Scientist: The target is Exportin-4 from Rotaria, possibly a single domain of it: MDLENIRQVLEDAAQIFLSAANTITNERRREAEKVFLQFRRSQFSLDLYRYLIEHSSSSYVVYQTLTALREGIVKEWSSLDDALKEQVVQYLLSYVYTHYSTLSGHVREQALQILVVINKRRKAQRAQIAKNGFTVSLALSNLLQSANNQEFQFGLTLLNAFINEYSFSNGK

The starting minibinder is: DEEEREGEAAARRIAAFLASRPGTGAVVKYDRRRREFYIGVYLTNDPDVLRAAERSLDHGQYVFRLTPRAAIETYRLLFD

Structure prediction before any mutation:
């Protein structure tokens, strides 16, 4: 099944799943839910996730795609190479910055959480790549020192996502 | 205690880093009842505005709330 067919299947399912309770049968709603459960269990594919993020008009499909990306990063961490992880970081930084004012809050927050998760996992891995390699923390420091106010604002929002993770994860 | 002391140093270094950006100021306060540091970030470095802001953190570009532990971890994020 090609990427466009997958997009269409997911968007159709999202429309059904989000329908008002009395406009579809419970069976149809459960079938739509199953589509997303199967999507979340499918093989990790960065090409697919980027296609869906870029071409879907459904915030629900984009949110579910970002969730699949986050879960795949965690589940497959050891088998994903560092170049792929770096591509994800670069892509999400660009995506959130470019669409900062138009993203729904939950989509933006999920994208920021992926950046936080990647950073935490790389720190636990011990930094043999040293300070010469690209990292989320280097990108954050650059944003926080940018003369461009929109970049600075993005940096503050990303910093807040890290602060919240450090504050709330201790209580769990 | 030791974590509060280390957290205060971390919070002040974070604020100094943010304030090093041209046209930007930052203030730090500690709420002993909540055991949290507050960092207020402002698009001004005018000392009179920043001194007034130290009495209230209800305005500015951002207000961050950090436990001592979160301040230490955030410092490590930015500087380690």
């Amino acid at each position: 099944m090609d990427l466009e067919n997958i997009r269409q299947v997911l968007e159709d399912a999202a429309q059904i799943f989000l329908s008002a309770a009395n406009t579809i049968t419970n069976e149809r709603r459960r079938e739509a839910e199953k589509v997303f459960l199967q999507f979340r269990r499918s093989q990790f594919s960065l090409d697919l996730y980027r296609y869906l993020i870029e071409h879907s008009s459904s915030s629900y499909v984009v949110y579910q795609t970002l969730t699949a990306l986050r879960e795949g990063i965690v589940k497959e961490w050891s088998s994903l190479d560092d170049a792929l992880k770096e591509q994800v970081v670069q892509y999400l930084l660009s995506y959130v910055y470019t669409h900062y004012s138009t993203l729904s809050g939950h989509v933006r927050e999920q994208a920021l959480q992926i950046l936080v998760v990647i950073n935490k996992r790389r720190k636990a891995q011990r930094a043999q790549i040293a300070k010469n390699g690209f990292t989320v923390s280097l990108a954050l420091s650059n944003l926080l020192q940018s003369a461009n106010n929109q970049e600075f604002q993005f940096g503050l929002t990303l910093l807040n996502a890290f602060i919240n993770e450090y504050s709330f994860s201790n209580g769990k | 205690d030791e974590e509060e002391r280390e957290g205060e140093a971390a919070a002040r270094r974070i604020a100094a880093f943010l304030a090093s950006r041209p046209g930007t100021g930052a203030v730090v306060k500690y709420d002993r009842r909540r055991r949290e540091f507050y960092i207020g970030v402002y698009l001004t470095n005018d000392p009179d505005v920043l001194r007034a802001a130290e009495r209230s953190l209800d305005h500015g570009q951002y207000v961050f709330r950090l436990t001592p532990r979160a301040a230490i971890e955030t410092y490590r994020l930015l500087f380690d």

Colleague: Every structure and outcome here is a computed prediction, and no binding has been measured.

Scientist: The starting design is our first template. The first trial changes L to M at position 18, R to Y at 21 and L to E at 78. Binder L18 and L78 touch target L144 and L140, respectively, while R21 hydrogen-bonds to N149 and the backbone of S146 and A147, and rests on F152. What happens?

Colleague: Predicted binding is much weaker, with no reliable placement of the binder. Losing arginine's hydrogen bonds or putting a charge beside a target leucine could each hurt, but their effects can't be separated.

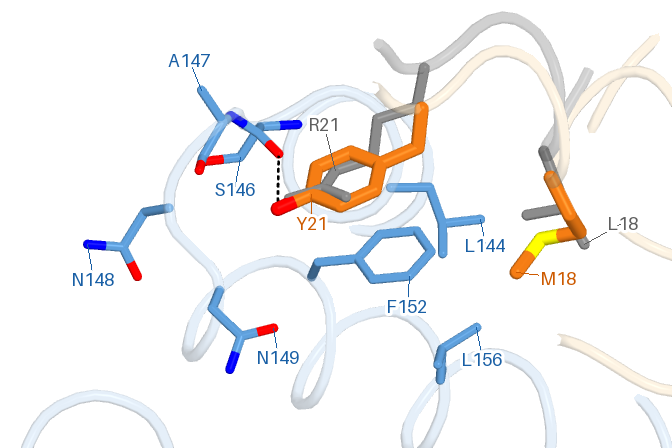
The replacements R to Y at 21 and L to M at 18 near target L144, S146 and F152, with old side chains gray, new ones orange and target residues blue. Dashes in these pictures mark polar contacts in a single prediction; the text counts only contacts that most of the models share.

Scientist: What about T to V at position 74, where the binder's third helix meets target I163?

Colleague: Predicted binding is essentially unchanged, so the template stays. The valine touches target Y166 instead, and binder A70 loses target S167. The similar shapes of threonine and valine may explain the tolerance.

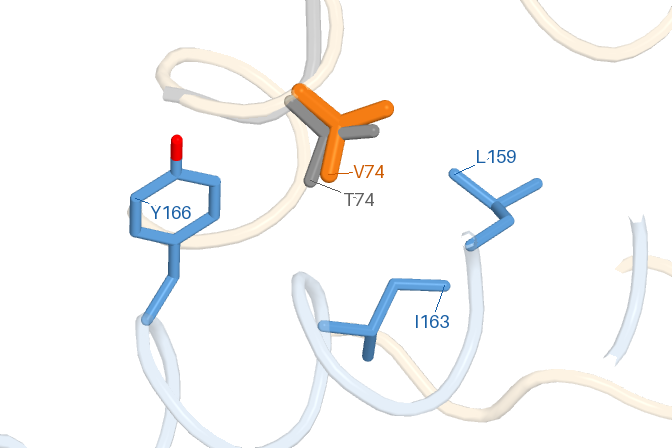
T to V at 74, with target L159, I163 and Y166.

Scientist: Next come F to Y at position 17, R to M at 21 and L to K at 77. Binder F17 lies against target S141, L144 and Q145, with a backbone hydrogen bond to Q145. L77 touches target S137, L140 and F162.

Colleague: This design is predicted to bind much more weakly. Y17 hydrogen-bonds to target S141 and Q145, but M21 makes none of arginine's bonds, and K77 shifts to target Y166. Losing both polar anchoring and nonpolar contact probably outweighs any gain.

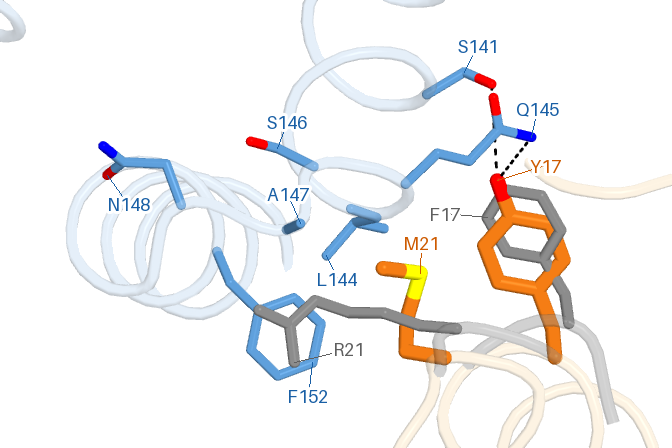
R to M at 21 and F to Y at 17, with target S141, L144, Q145 and S146.

Scientist: Suppose we change R to W at position 21, Y to I at 62 and L to Y at 77. Binder Y62, on the third strand, touches target L156.

Colleague: The combination is predicted to destabilize the complex greatly. No dependable arrangement emerges, so there are no contacts to explain it, though tryptophan is unlikely to reproduce arginine's hydrogen bonding.

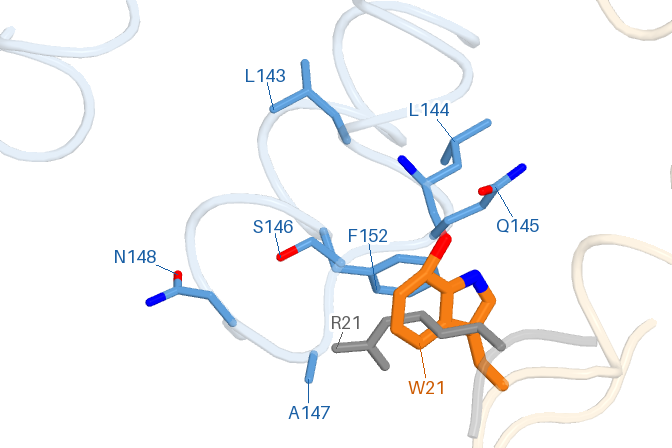
R to W at 21, with target S146, A147 and F152.

Scientist: And R to Y at position 21, Y to L at 62 and R to Y at 76? Binder R76 only grazes target K123.

Colleague: Predicted binding is weaker. Y21 keeps target F152 and the bond to S146, L62 still meets L156, and Y76 has no lasting contact. Bonds to target A147, N149 and Q145 disappear, which may account for the decline.

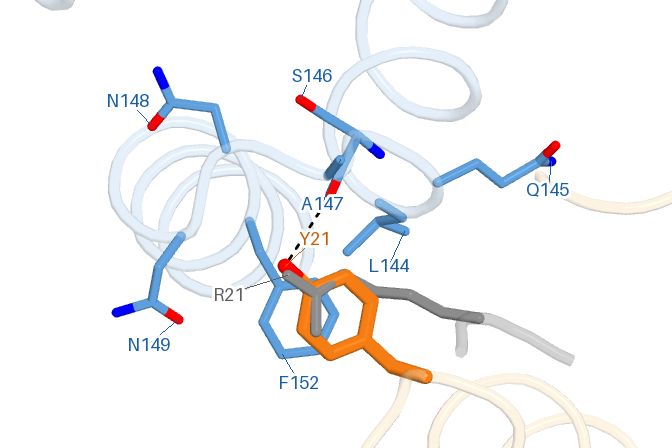
R to Y at 21, with target S146, A147, N149 and F152.

Scientist: How does L to W at position 77 fare alone, given the leucine's contacts with target S137, L140 and F162?

Colleague: It is predicted to bind more weakly. The tryptophan leaves those residues for target N119, K123 and Y166, suggesting that it is too bulky for the leucine's niche.

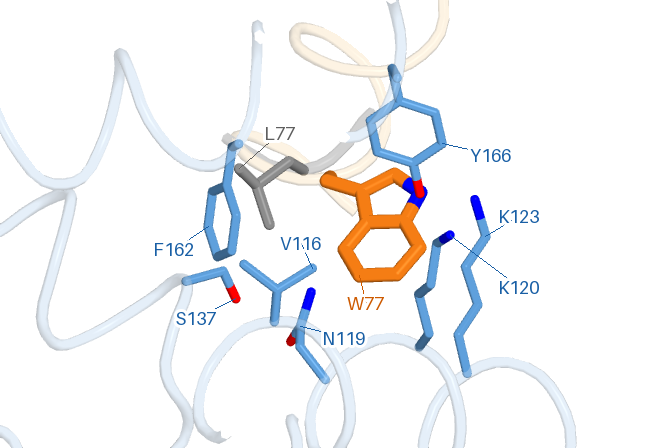
L to W at 77, with target N119, K123, F162 and Y166.

Scientist: Now take S to G at position 20, Y to F at 62 and F to L at 64. Binder S20 hydrogen-bonds to target Q145, and F64 spans target L156, L159, N160 and I163.

Colleague: Predicted binding is about the same, and we keep the template. The bonds to target Q145 go, F62 retains L156, and L64 reaches only N160 and I163. Binder L18 and L78 pick up target L156 and L159, respectively, perhaps compensating for the smaller side chain at 64.

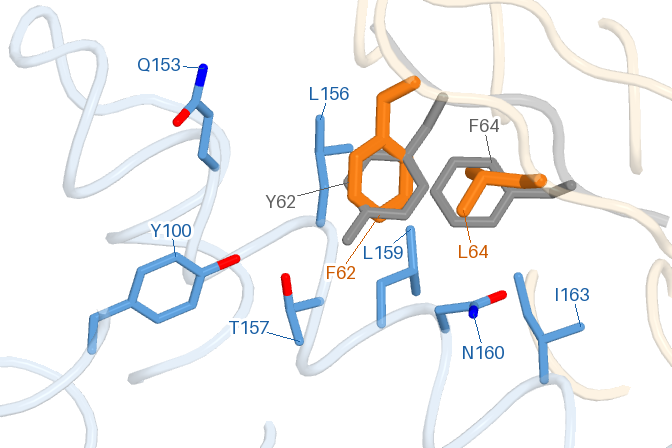
F to L at 64 and Y to F at 62, with target L156, L159, N160 and I163.

Scientist: What of L to N at position 18, V to F at 41 and Y to W at 62? Binder V41, on the second strand, touches target F152, while L18 and Y62 meet target L144 and L156.

Colleague: These replacements are predicted to destabilize the complex. W62 spreads across target Q153, L156 and T157, and F41 moves to L156. But N18 hardly reaches target L144, and the bonds to Q145 vanish. A polar residue may suit that leucine poorly, or the larger rings may displace the binder.

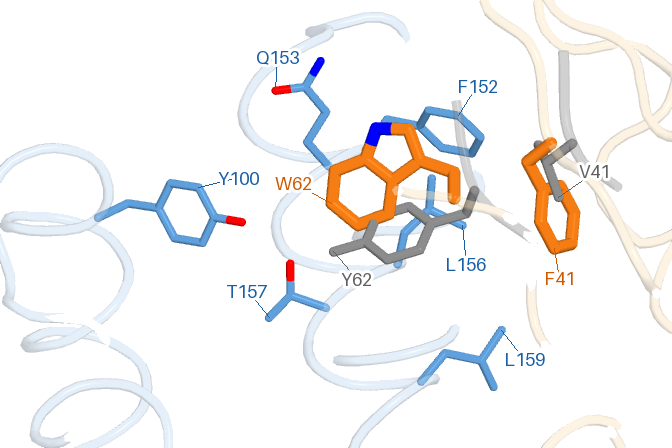
Y to W at 62 and V to F at 41, with target F152, Q153, L156 and T157.

Scientist: Consider E to N at position 73, R to G at 76 and L to V at 77, all in the third helix. Binder E73 lies against target Y166, R76 skims K123, and L77 meets S137, L140 and F162.

Colleague: This design is predicted to bind more tightly and becomes the template. N73 keeps target Y166, while V77 touches F162 and Y166. The backbones of G76 and V77 now hydrogen-bond to target K123 and S137, respectively. Smaller side chains may let the helix settle closer, though this trial cannot credit any one replacement.

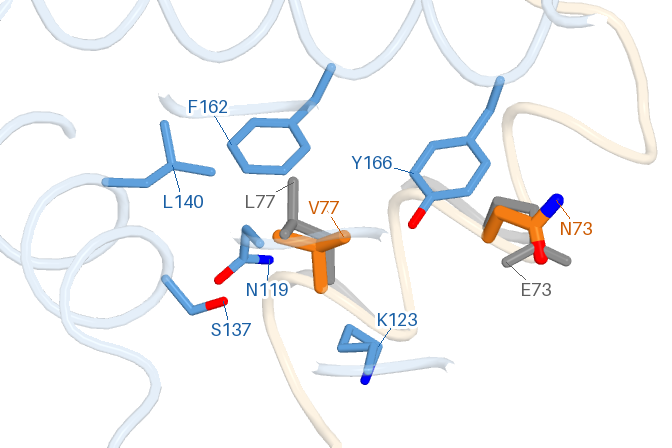
L to V at 77 and E to N at 73, with target S137, F162 and Y166.

Scientist: What if we change V to L at position 77 in this template? The valine touches target F162 and Y166 and bonds through its backbone to S137.

Colleague: Predicted binding is weaker, so valine stays. Leucine regains target L140, but the backbone bonds to S137 and K123 are lost. As with tryptophan, extra bulk seems to interfere with how the helix sits.

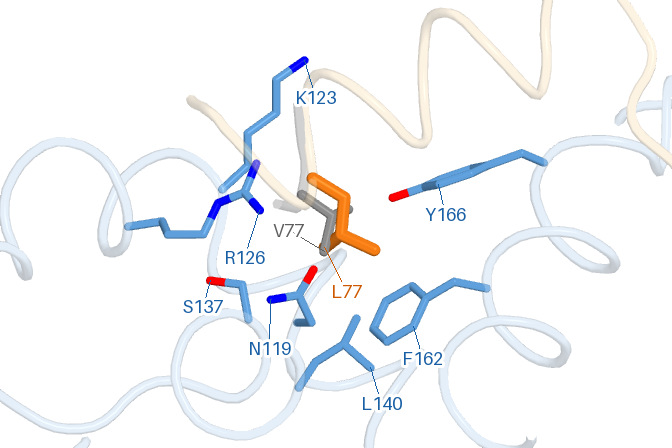
V to L at 77, with target K123, S137, L140 and F162.

Scientist: And S to T at position 20, where the binder's serine hydrogen-bonds to target Q145?

Colleague: There is no real change in predicted binding, and serine remains. Threonine keeps the bond, presumably through its own hydroxyl, although binder T24 loses target F152 and binder Y62 loses target Q153.

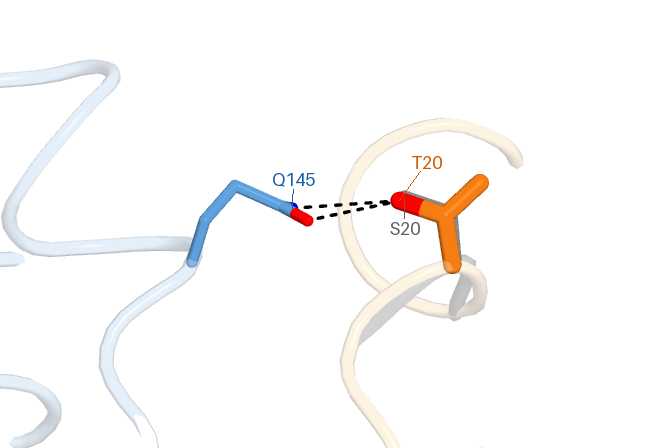
S to T at 20, with target Q145.

Scientist: At the binder's C-terminus, D80 just brushes target K123. What does D to N at position 80 do?

Colleague: It is predicted to stabilize the complex, and this design becomes the template. N80 forms a backbone-to-backbone hydrogen bond with target K131. Since that bond doesn't use the side chain, removing the charge may help indirectly, by letting the tail reposition.

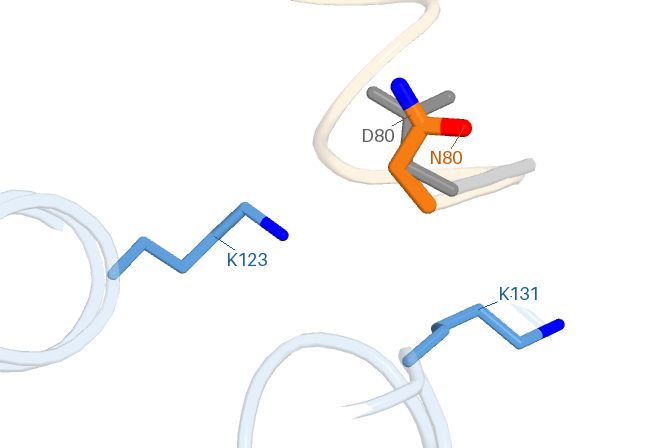
D to N at 80, with target K123 and K131.

Scientist: How about L to E at position 66, where the binder's third strand touches target I163?

Colleague: Predicted binding is far weaker. The glutamate still meets I163, probably at the cost of holding a charge against a nonpolar surface. Elsewhere, binder L78 gains a backbone bond to target S141, which binder F17 no longer touches.

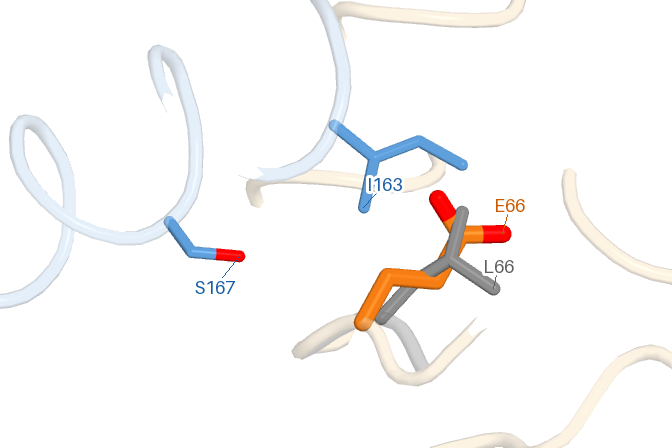
L to E at 66, with target I163 and S167.

Scientist: Then F to H at position 17? The phenylalanine, in the first helix, covers target S141, L144 and Q145.

Colleague: The design is predicted to bind much more weakly. Histidine makes only faint contact with Q145, and binder V77, far across the interface, loses target S137 and F162. The smaller, more polar ring apparently cannot keep the binder seated the same way.

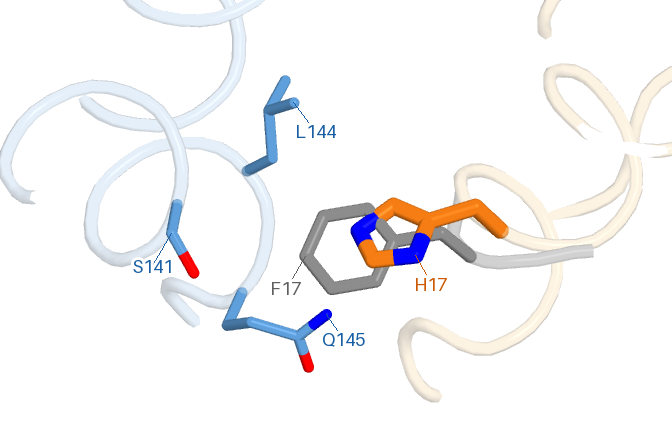
F to H at 17, with target S141, L144 and Q145.

Scientist: Take S to A at position 20, R to Q at 21 and F to Y at 64. Binder S20 bonds to target Q145, R21 bonds to S146, A147 and N149, and F64 covers the stretch from L156 to I163.

Colleague: Together they are predicted to destabilize the complex severely. Y64 adds a bond to the backbone of target L156, but A20 loses Q145, and Q21 retains only F152 and the bond to S146. Glutamine may lack arginine's reach, although the other replacements could share the blame.

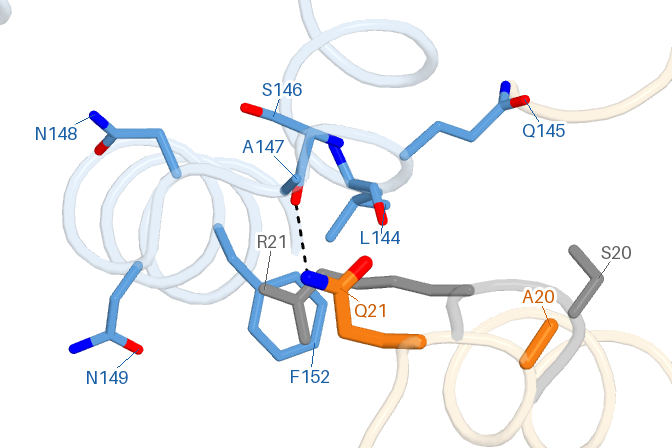
R to Q at 21 and S to A at 20, with target Q145, S146, N149 and F152.

Scientist: Binder F79 has only a glancing contact with target K131. What follows from F to Y at position 79?

Colleague: Predicted binding is weaker. The tyrosine has no consistent target contact, and so small a change in contacts doesn't explain the result.

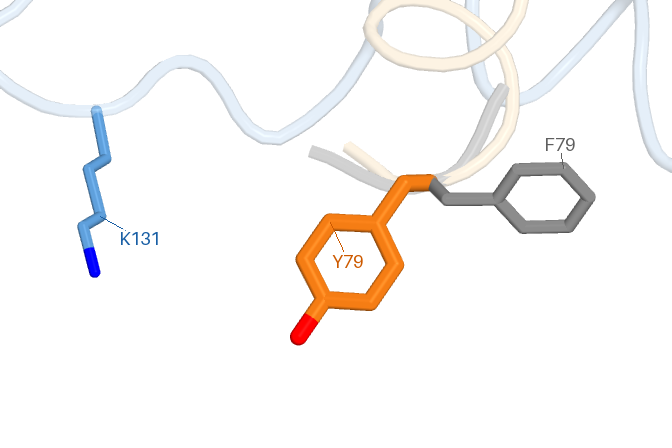
F to Y at 79, with target K131.

Scientist: What about L to I at position 18, R to F at 21 and F to K at 79? Binder L18 now touches target L144 and L159, R21 bonds to the loop around S146, and F79 is near K131.

Colleague: This design is predicted to bind far more weakly, and its position on the target is uncertain. Phenylalanine's side chain cannot supply arginine's hydrogen bonds, but any of these replacements could contribute.

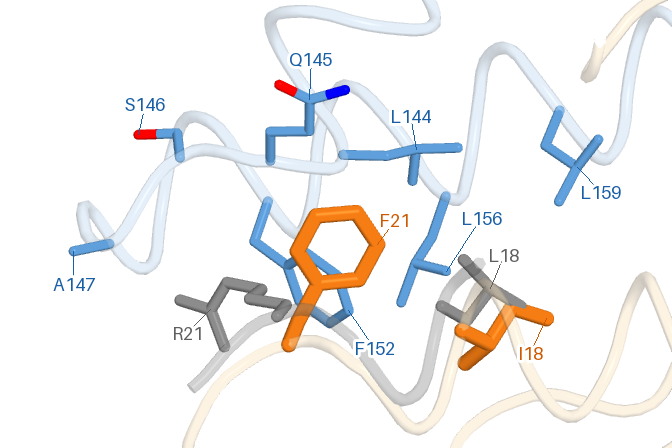
R to F at 21 and L to I at 18, with target L144, S146, F152 and L159.

Scientist: And N to E at position 73, where the binder's asparagine rests against target Y166?

Colleague: Predicted binding is weaker, so asparagine stays. Glutamate also touches Y166, and the contacts offer no clear explanation. A shorter, neutral side chain may simply sit better beside that ring.

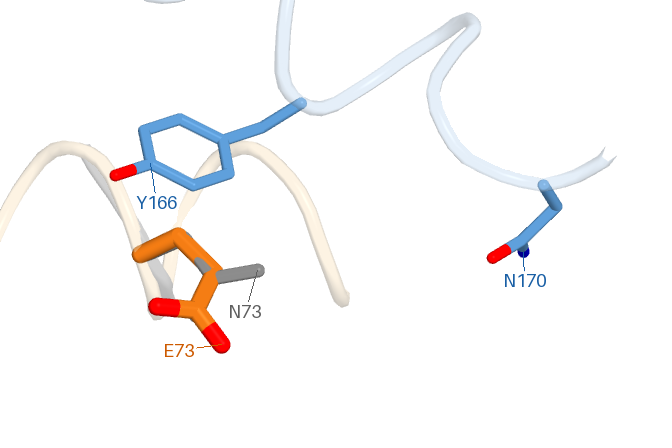
N to E at 73, with target Y166 and N170.

Scientist: Which design is best overall?

Colleague: The current template, which carries E to N at 73, R to G at 76, L to V at 77 and D to N at 80. It is predicted to bind much more tightly than the starting design, with a confidently modelled interface.

Its sequence is: DEEEREGEAAARRIAAFLASRPGTGAVVKYDRRRREFYIGVYLTNDPDVLRAAERSLDHGQYVFRLTPRAAINTYGVLFN

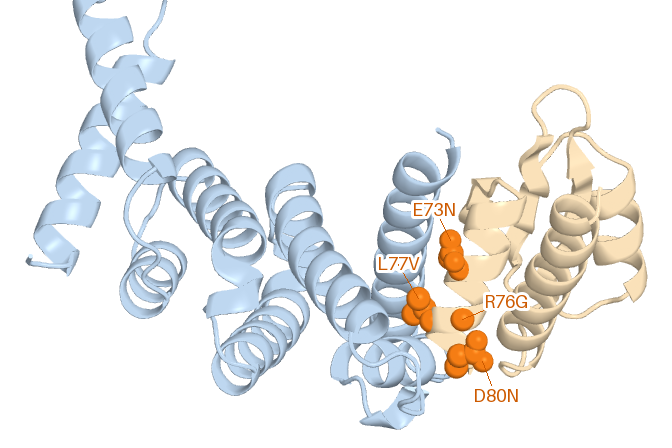
The whole final complex, with the target pale blue, the binder pale orange and side chains that differ from the start as orange spheres.

Scientist: So what does this target want from a binder?

Colleague: The predictions favor nonpolar side chains along the target's helices: binder F17 and L18 at target L144, V41 and L43 at F152, and Y62, F64 and L66 from L156 to I163. They also favor arginine at binder position 21, bonding to target S146, A147 and N149. Every design without it fares worse, though it is never replaced alone.

At the binder's C-terminal end, they favor compact, neutral residues: N73 and V77 against target Y166, with the backbones of G76, V77 and N80 bonding to target K123, S137 and K131. The glycine's own contribution is not isolated. Binder positions 20 and 74 tolerate conservative replacements.

The predictions argue against glutamate at binder positions 66 and 73, histidine at 17, tyrosine at 79, and side chains bulkier than valine at 77.